A nanobody against a YCII-related domain-containing protein

The surface this nanobody covered at the outset was largely nonpolar. It combined a methionine-bearing helical turn with a stretch of strand and loop rich in proline and phenylalanine, on a YCII-related domain-containing protein from Bacteroidota. All structures and binding outcomes described here came from computation, not experiment.

The target sequence, possibly one domain of the protein: MSEKKHFYLKLVASRPTFAMDMNNEEKAIMQQHVAYWMDLMNQGKVIVFGPVFDPNGAFGVGIVEASSEEEVKTLIDNDPASKINHYEVYPMKAVLPAK

The starting nanobody: QVQLVESGGGSVQAGGSLRLSCAASGRTSSIVQMAWFRQAPGKERENVAVIRWDGGRTYYAESVKGRFTISRDNAKNTVYLQMNSLKPEDTAVYYCAALAESSGYDPANPYESYWGQGTQVTVSS

This is the structural model for those sequences.
């Protein structure tokens, strides 16, 4: 079995007012984005994801299991949100609950 | 659940100053950010300035940097826009907006936005 690694993915809005003033196309893309992440979670690739209510600027977070940075880049490229917002990616060490 | 009331609009000659106010009421503890937008006749509405509710970090449109200042008075739940060195191009309806956390946790709908009715600013040459 290949060893799984963990990555912190931060989705940063293209403008400070994005959540306040999304147009209809942007709203539709973000709905597709949420559906995309729900599907990744159902595939077992996502540990946790959701919005972070940072008072200095809200952003999205996802913690994923993947074999490589290349796999993560593919996940990001397939996310509809990448068309309008920007991902930052950081490798991390995850501590998970015992199962 | 959040009501916004703008005031302070009016007419002024180019080079003059105005101060807009936006008073928030209702579920104000959920507000995370407030902003001013403006819409000139025949143009799309555009963001002018943003202030984060915690920490007070601000952002300005390039066209107003150095002339406009957004600020807040947390005790009054009020945000201000000080507009100096006004130009005819600043003529627009100015809208206050607030971004608030949704009352329930829903990852698809984490925020709600609220808008005032707007206040007219007219700058004559």
């Amino acid at each position: 079995m290949s060893e799984k690694k963990h990555f912190y993915l931060k989705l940063v809005a293209s403008r400070p007012t994005f959540a306040m003033d999304m147009n209809n196309e942007e709203k539709a893309i973000m709905q597709q984005h949420v559906a995309y992440w729900m599907d990744l979670m159902n595939q077992g690739k996502v540990i946790v994801f959701g919005p972070v209510f940072d008072p200095n600027g809200a952003f999205g977070v996802g913690i994923v299991e993947a074999s490589s940075e290349e796999e993560v880049k593919t996940l990001i490229d397939n996310d509809p949100a990448s068309k309008i917002n920007h991902y930052e990616v950081y490798p991390m060490k995850a501590v998970l609950p015992a199962k | 659940q959040v009501q916004l009331v703008e005031s302070g609009g009016g007419s002024v000659q180019a080079g003059g100053s105005l101060r807009l106010s936006c008073a928030a009421s209702g579920r104000t503890s959920s507000i995370v950010q407030m902003a001013w937008f403006r819409q000139a006749p025949g143009k799309e509405r555009e963001n002018v300035a943003v202030i984060r509710w915690d920490g007070g970090r601000t952002y300005y449109a390039e066209s107003v940097k150095g002339r406009f200042t957004i600020s807040r008075d947390n005790a009054k739940n009020t945000v201000y826009l000080q507009m100096n060195s006004l130009k005819p191009e600043d003529t627009a309806v100015y809208y206050c907006a607030a971004l608030a956390e949704s009352s329930g946790y829903d990852p698809a709908n984490p925020y709600e936005s609220y808008w005032g009715q707007g206040t007219q600013v007219t700058v004559s040459s």

Residues are numbered sequentially along each chain, not by an antibody scheme, and every edit is to the binder. Initially, the binder's Gln33, Ala35, Leu99 and Ser113 surrounded the target's Met20, while its Glu101, Pro110 and Tyr111 lay against the target's Phe53. Each variant was built on the best design so far and compared with it.

G55N+Y111E was predicted to be neutral and was not kept. In CDR2, Asn55 hydrogen-bonded to the target's Asn56, which glycine had only grazed, and the binder's Arg52 gained a bond to the backbone of target Pro55. In CDR3, Glu111 kept tyrosine's contact with target Phe53 but lost Ala58. Gains and losses may have cancelled.

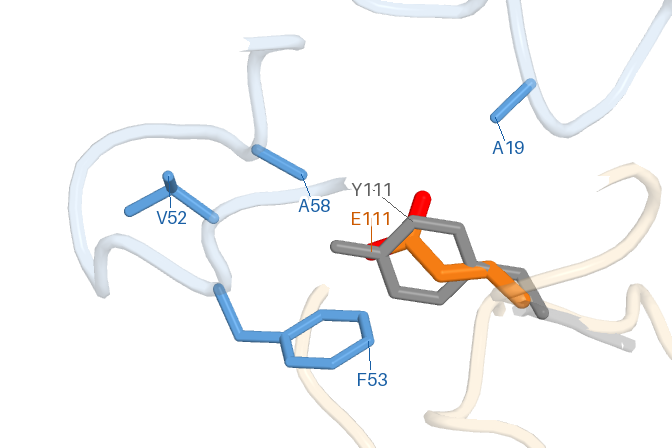
Y111E near target Ala19, Val52, Phe53 and Ala58, with the old side chain gray, the new one orange and target residues blue. Here and below, any dashes link polar atoms that lie close in one sampled model; the text goes by what most predictions agree on, which may be fewer bonds.

L99V, in CDR3, was predicted to bind more weakly. Leucine had rested on the target's Ala19 and Met20, and with valine no reliable pose emerged. The shorter side chain may have fallen short in this setting, and leucine stayed.

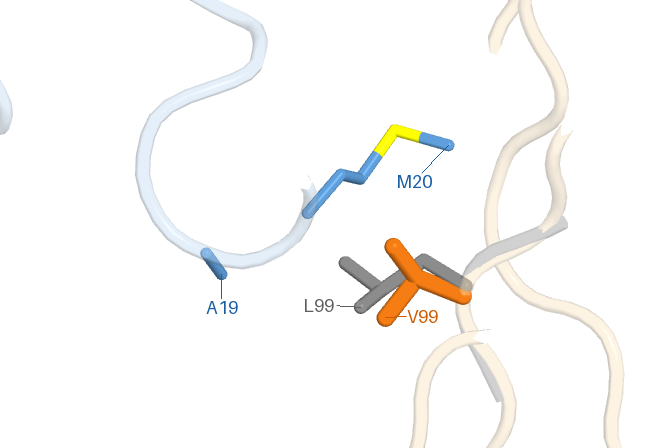
L99V laid onto the earlier design's pose, with target Ala19 and Met20.

For D54E, in CDR2, predicted binding was essentially unchanged. Aspartate had touched the target's Pro55, whereas the longer glutamate made no lasting contact, suggesting that this contact mattered little. The edit was not adopted.

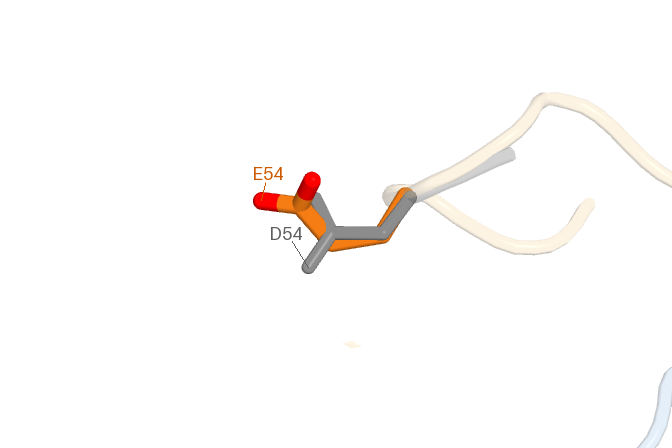
D54E with the old binder laid onto the new pose and no target residue close enough to draw.

L99I+N109P, both in CDR3, was predicted to be deleterious and was dropped. The model could not place it with confidence. Isoleucine branches closer to the backbone than the leucine that had met target Ala19 and Met20, and proline constrains the loop where asparagine had brushed target Gln31. Either could have been responsible.

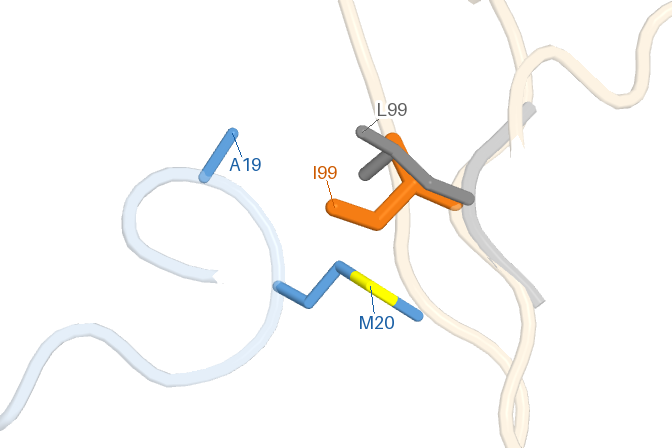
L99I laid onto the earlier design's pose, with target Ala19 and Met20.

R57G was predicted to bind more tightly and became the best design so far. This CDR2 arginine had scarcely reached the target's Asn56, and glycine made no stable contact, so the contacts did not explain the gain. Removing a bulky, charged side chain may have relieved the loop.

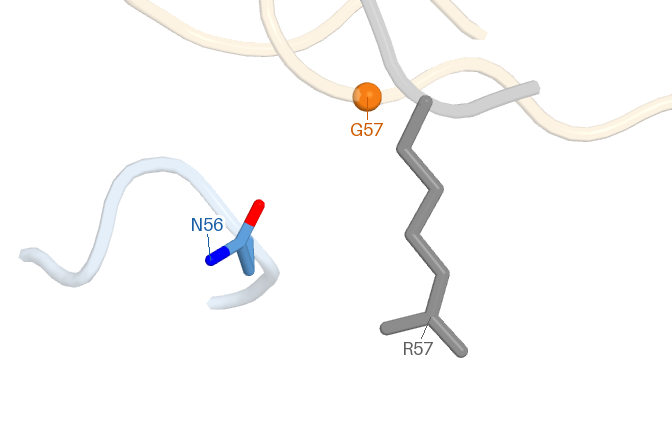
R57G beside target Asn56.

E101R, in CDR3, was predicted to be beneficial and was also carried forward. Glutamate and arginine both lay against the target's Phe53. A positive charge can interact favorably with an aromatic face, but the unchanged contact left that explanation unproven.

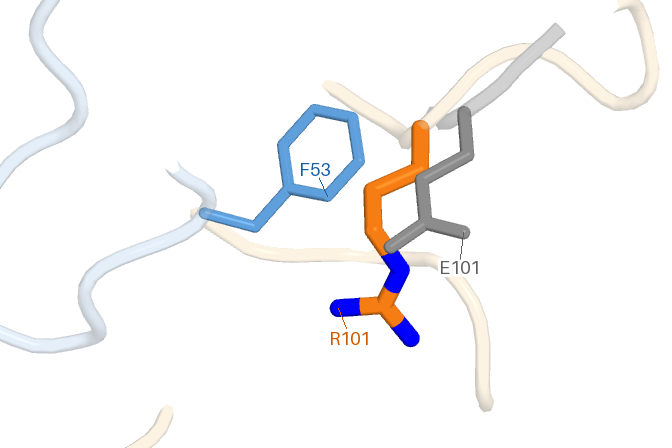
E101R beside target Phe53.

L99V+R101E, both in CDR3, was predicted to bind far more weakly and was discarded. Val99 held the target's Met20 but lost Ala19, and Glu101 no longer kept hold of Phe53. The binder's Gln33 also lost its hydrogen bond to the backbone of target Pro16, and its Pro110 left Phe53. New contacts from binder Val32, Arg52 and Tyr111 apparently did not compensate.

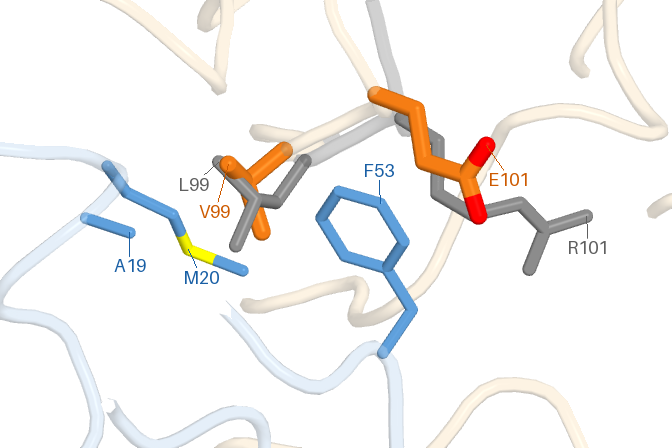
L99V+R101E with target Ala19, Met20 and Phe53.

R52Y+A98P was predicted to be strongly deleterious and was not retained. In CDR2, Arg52 had hydrogen-bonded to the backbone of target Asn56 and lain against target Asn56 and Gly57; tyrosine merely grazed Pro16. In CDR3, proline was as marginal to target Met20 as alanine had been. The pose shifted, and binder Ala108 left target Val34. The lost bond or a stiffened CDR3 could have been the cause.

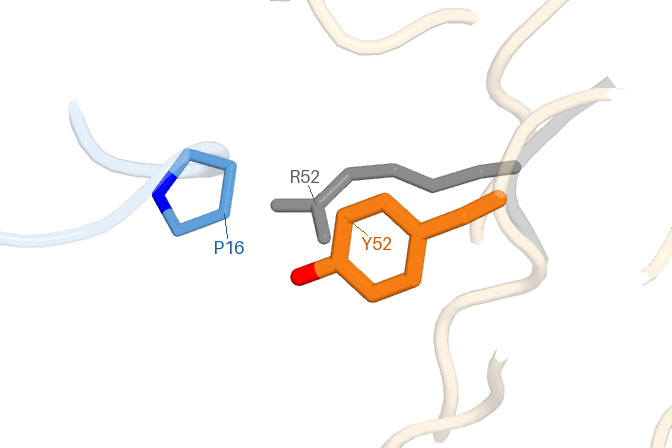
R52Y near target Pro16, with the old binder laid onto the new pose.

G55A+S113R made no real difference to predicted binding and was set aside. In CDR2, alanine's methyl group added packing against target Pro55 and Asn56. In CDR3, Arg113 still touched target Met20 but bonded to the backbone of Ala19, where serine had bonded to that of Met20. Binder Tyr111 lost target Ala58, so the changes may have balanced out.

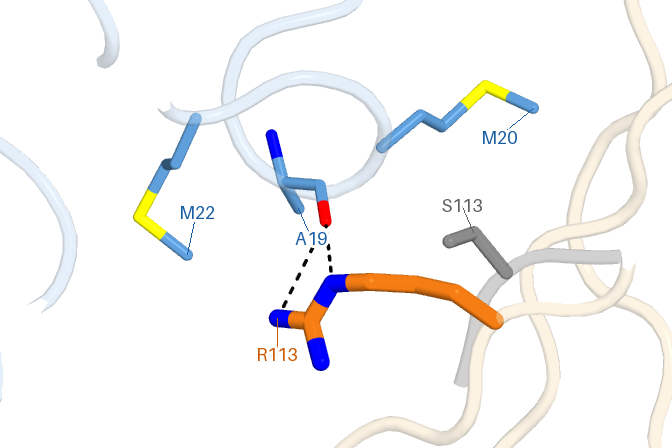
S113R with target Ala19, Met20 and Met22.

With P110L, in CDR3, predicted binding became much weaker, and the edit was not kept. Proline had sat against target Pro51 and Phe53, while leucine hardly reached Pro51. The binder moved, and its Gln33 lost both target Met20 and the bond to Pro16. Leucine seemed to fit poorly among these neighbors.

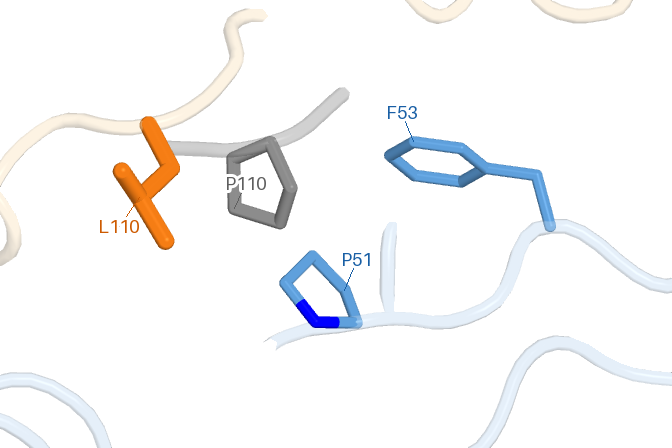
P110L with target Pro51 and Phe53.

Q33L+P110L was predicted to bind more tightly and became the best design so far. In CDR1, Leu33 gave up glutamine's bond to target Pro16 but lay against Met20, Phe53, Asp54 and Pro55. In a shifted pose, Leu110 reached target Val34 and Pro51, binder Val32 met target Phe53, and binder Val50 met target Pro55. Adding Q33L thus reversed the predicted effect of P110L, plausibly because a nonpolar side chain could bridge the two target patches. Q33L was never tried alone.

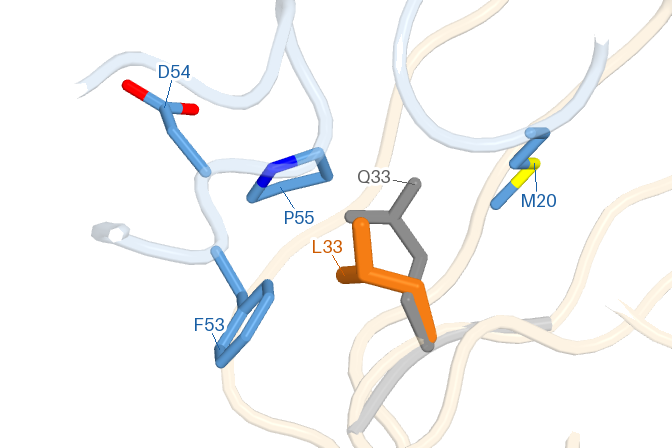
Q33L with target Met20, Phe53, Asp54 and Pro55, the old binder laid onto the new pose.

L110V was predicted to bind far more weakly, so leucine remained. Valine kept target Pro51 but lost Val34, and the binder's neighboring Ala108 and Asn109 lost their packing and hydrogen bond, respectively, with target Gln31. Leucine's longer reach may have seated this part of CDR3 against the helix.

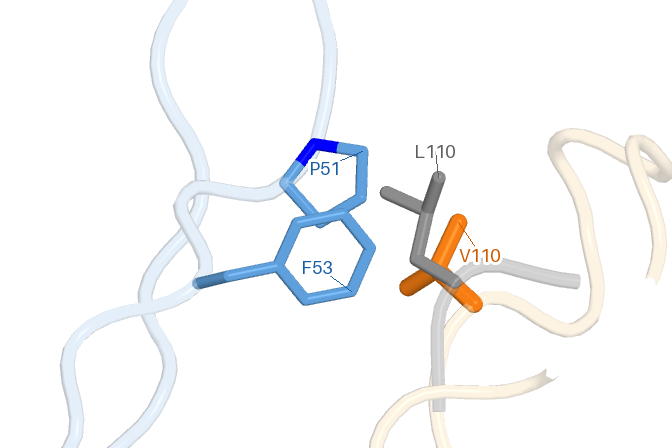
L110V with target Pro51 and Phe53, the old binder laid onto the new pose.

V50K, in CDR2, was predicted to be highly deleterious and was rejected. Valine had lain against the target's Pro55, and the lysine variant had no dependable pose. A long, charged side chain probably suited this nonpolar contact poorly.

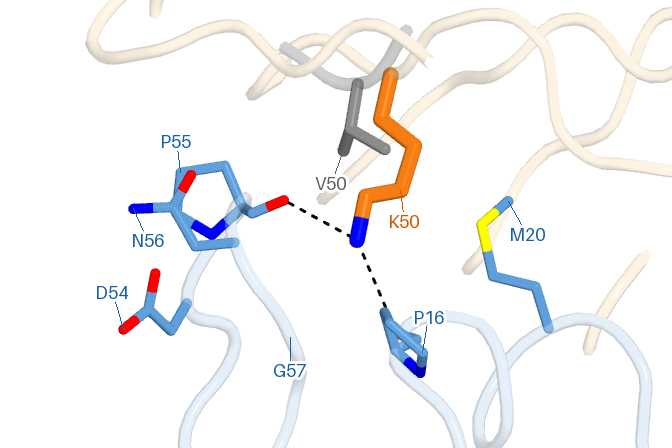
V50K with target Pro16, Met20, Asp54, Pro55, Asn56 and Gly57.

Y59F+Y111K was predicted to bind much more weakly and was dropped. In CDR2, Tyr59 had covered target Pro55 and Asn56; in CDR3, Tyr111 had spanned target Ala19, Met22, Pro51 and Phe53. No trustworthy pose was found. Putting a charge in place of that ring looked more disruptive than removing a hydroxyl, but the edits were not separated.

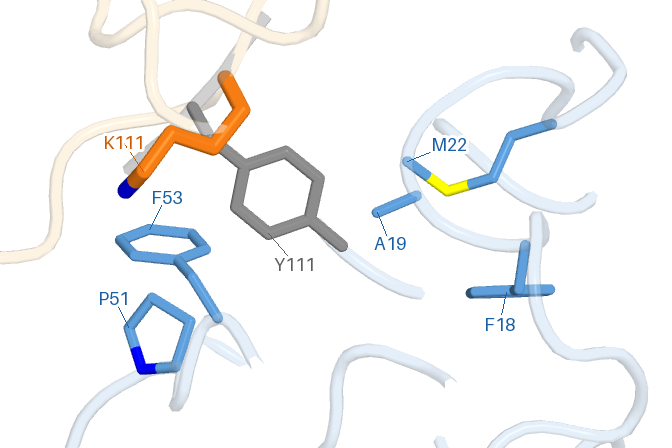
Y111K with target Phe18, Ala19, Met22, Pro51 and Phe53.

L99V+R101E, now made on the design carrying Leu33 and Leu110, was predicted to be beneficial and was carried forward. Val99 lost target Ala19 but kept Met20 and Phe53. Glu101 settled against Phe53, which arginine by then only brushed, and binder Val50 gained target Met20. The shifted pose had presumably changed the room available, reversing this pair's earlier outcome, though neither edit could be credited alone.

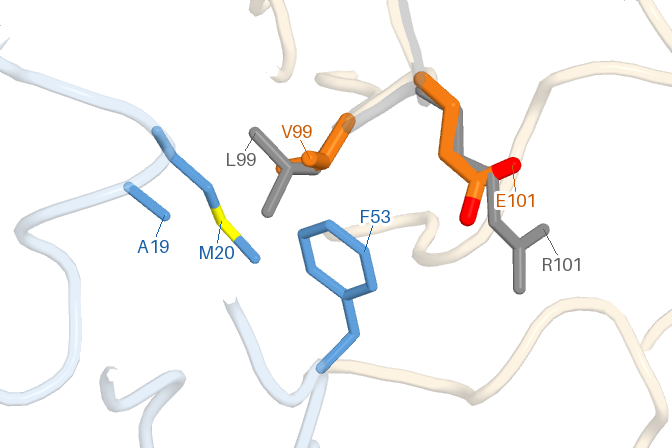
L99V+R101E with target Ala19, Met20 and Phe53.

For L110T the prediction was weaker binding, and leucine again stayed. Threonine preserved the contacts with target Val34 and Pro51, but binder Ala108 lost target Gln31. Like valine, threonine is short and branched near the backbone, which may explain why both disturbed this part of CDR3. Its hydroxyl also had little to offer these nonpolar partners.

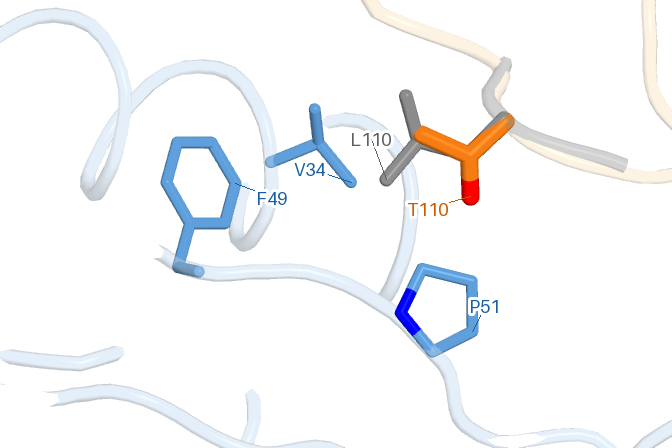
L110T with target Val34, Phe49 and Pro51.

V32G+Y111L was predicted to bind more weakly and was not adopted. In CDR1, glycine nearly lost valine's contact with target Phe53. In CDR3, Leu111 kept target Pro51 and Phe53 but not Ala19 or Met22, and binder Val50 left target Met20. Both edits removed nonpolar surface, apparently more than new contacts from binder Leu33 and Val99 could offset.

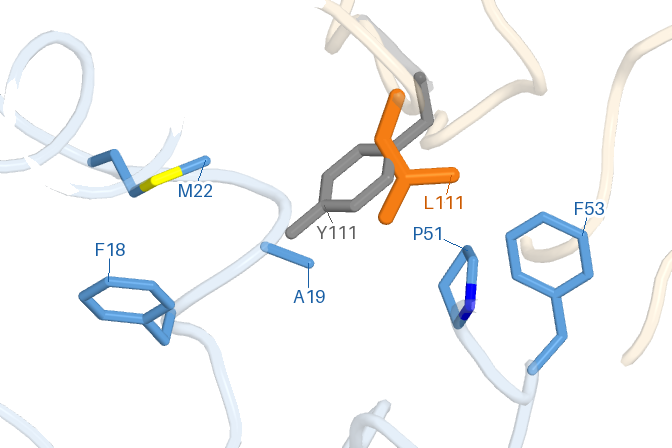
Y111L with target Phe18, Ala19, Met22, Pro51 and Phe53.

The best design overall carried Q33L+R57G+L99V+P110L, with position 101 back at its original glutamate. It was predicted to bind far more tightly than the starting nanobody, and its interface was modelled with confidence.

Its sequence: QVQLVESGGGSVQAGGSLRLSCAASGRTSSIVLMAWFRQAPGKERENVAVIRWDGGGTYYAESVKGRFTISRDNAKNTVYLQMNSLKPEDTAVYYCAAVAESSGYDPANLYESYWGQGTQVTVSS

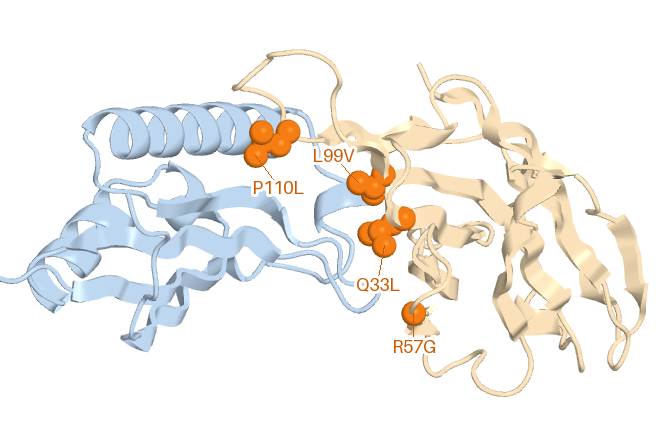
The whole final complex, with the target pale blue, the binder pale orange and side chains that differ from the start as orange spheres.

On this target, the predictions favored nonpolar cover over Met20, Phe53 and Pro55. The binder supplied it with Leu33, which touched all of them, supported by Val32, Ala35, Phe37, Val50 and Val99. Binder Tyr111 spread a broad ring from target Ala19 and Met22 to Pro51 and Phe53, and binder Leu110 had the length to reach target Val34. Hydrogen bonds completed the interface, from binder Ser113 and Trp115 to the backbone of target Met20, and from binder Asn109 to target Gln31. Binder position 57 did better as glycine than as arginine.

The predictions disfavored lysine at binder position 50, short branched side chains at 110, and Leu110 without Leu33. Variants that replaced Tyr111 in the later pose also fared worse, though always alongside another edit. Preferences at binder positions 99 and 101 depended on the surrounding design, with valine and glutamate favored together only once Leu33 and Leu110 were in place.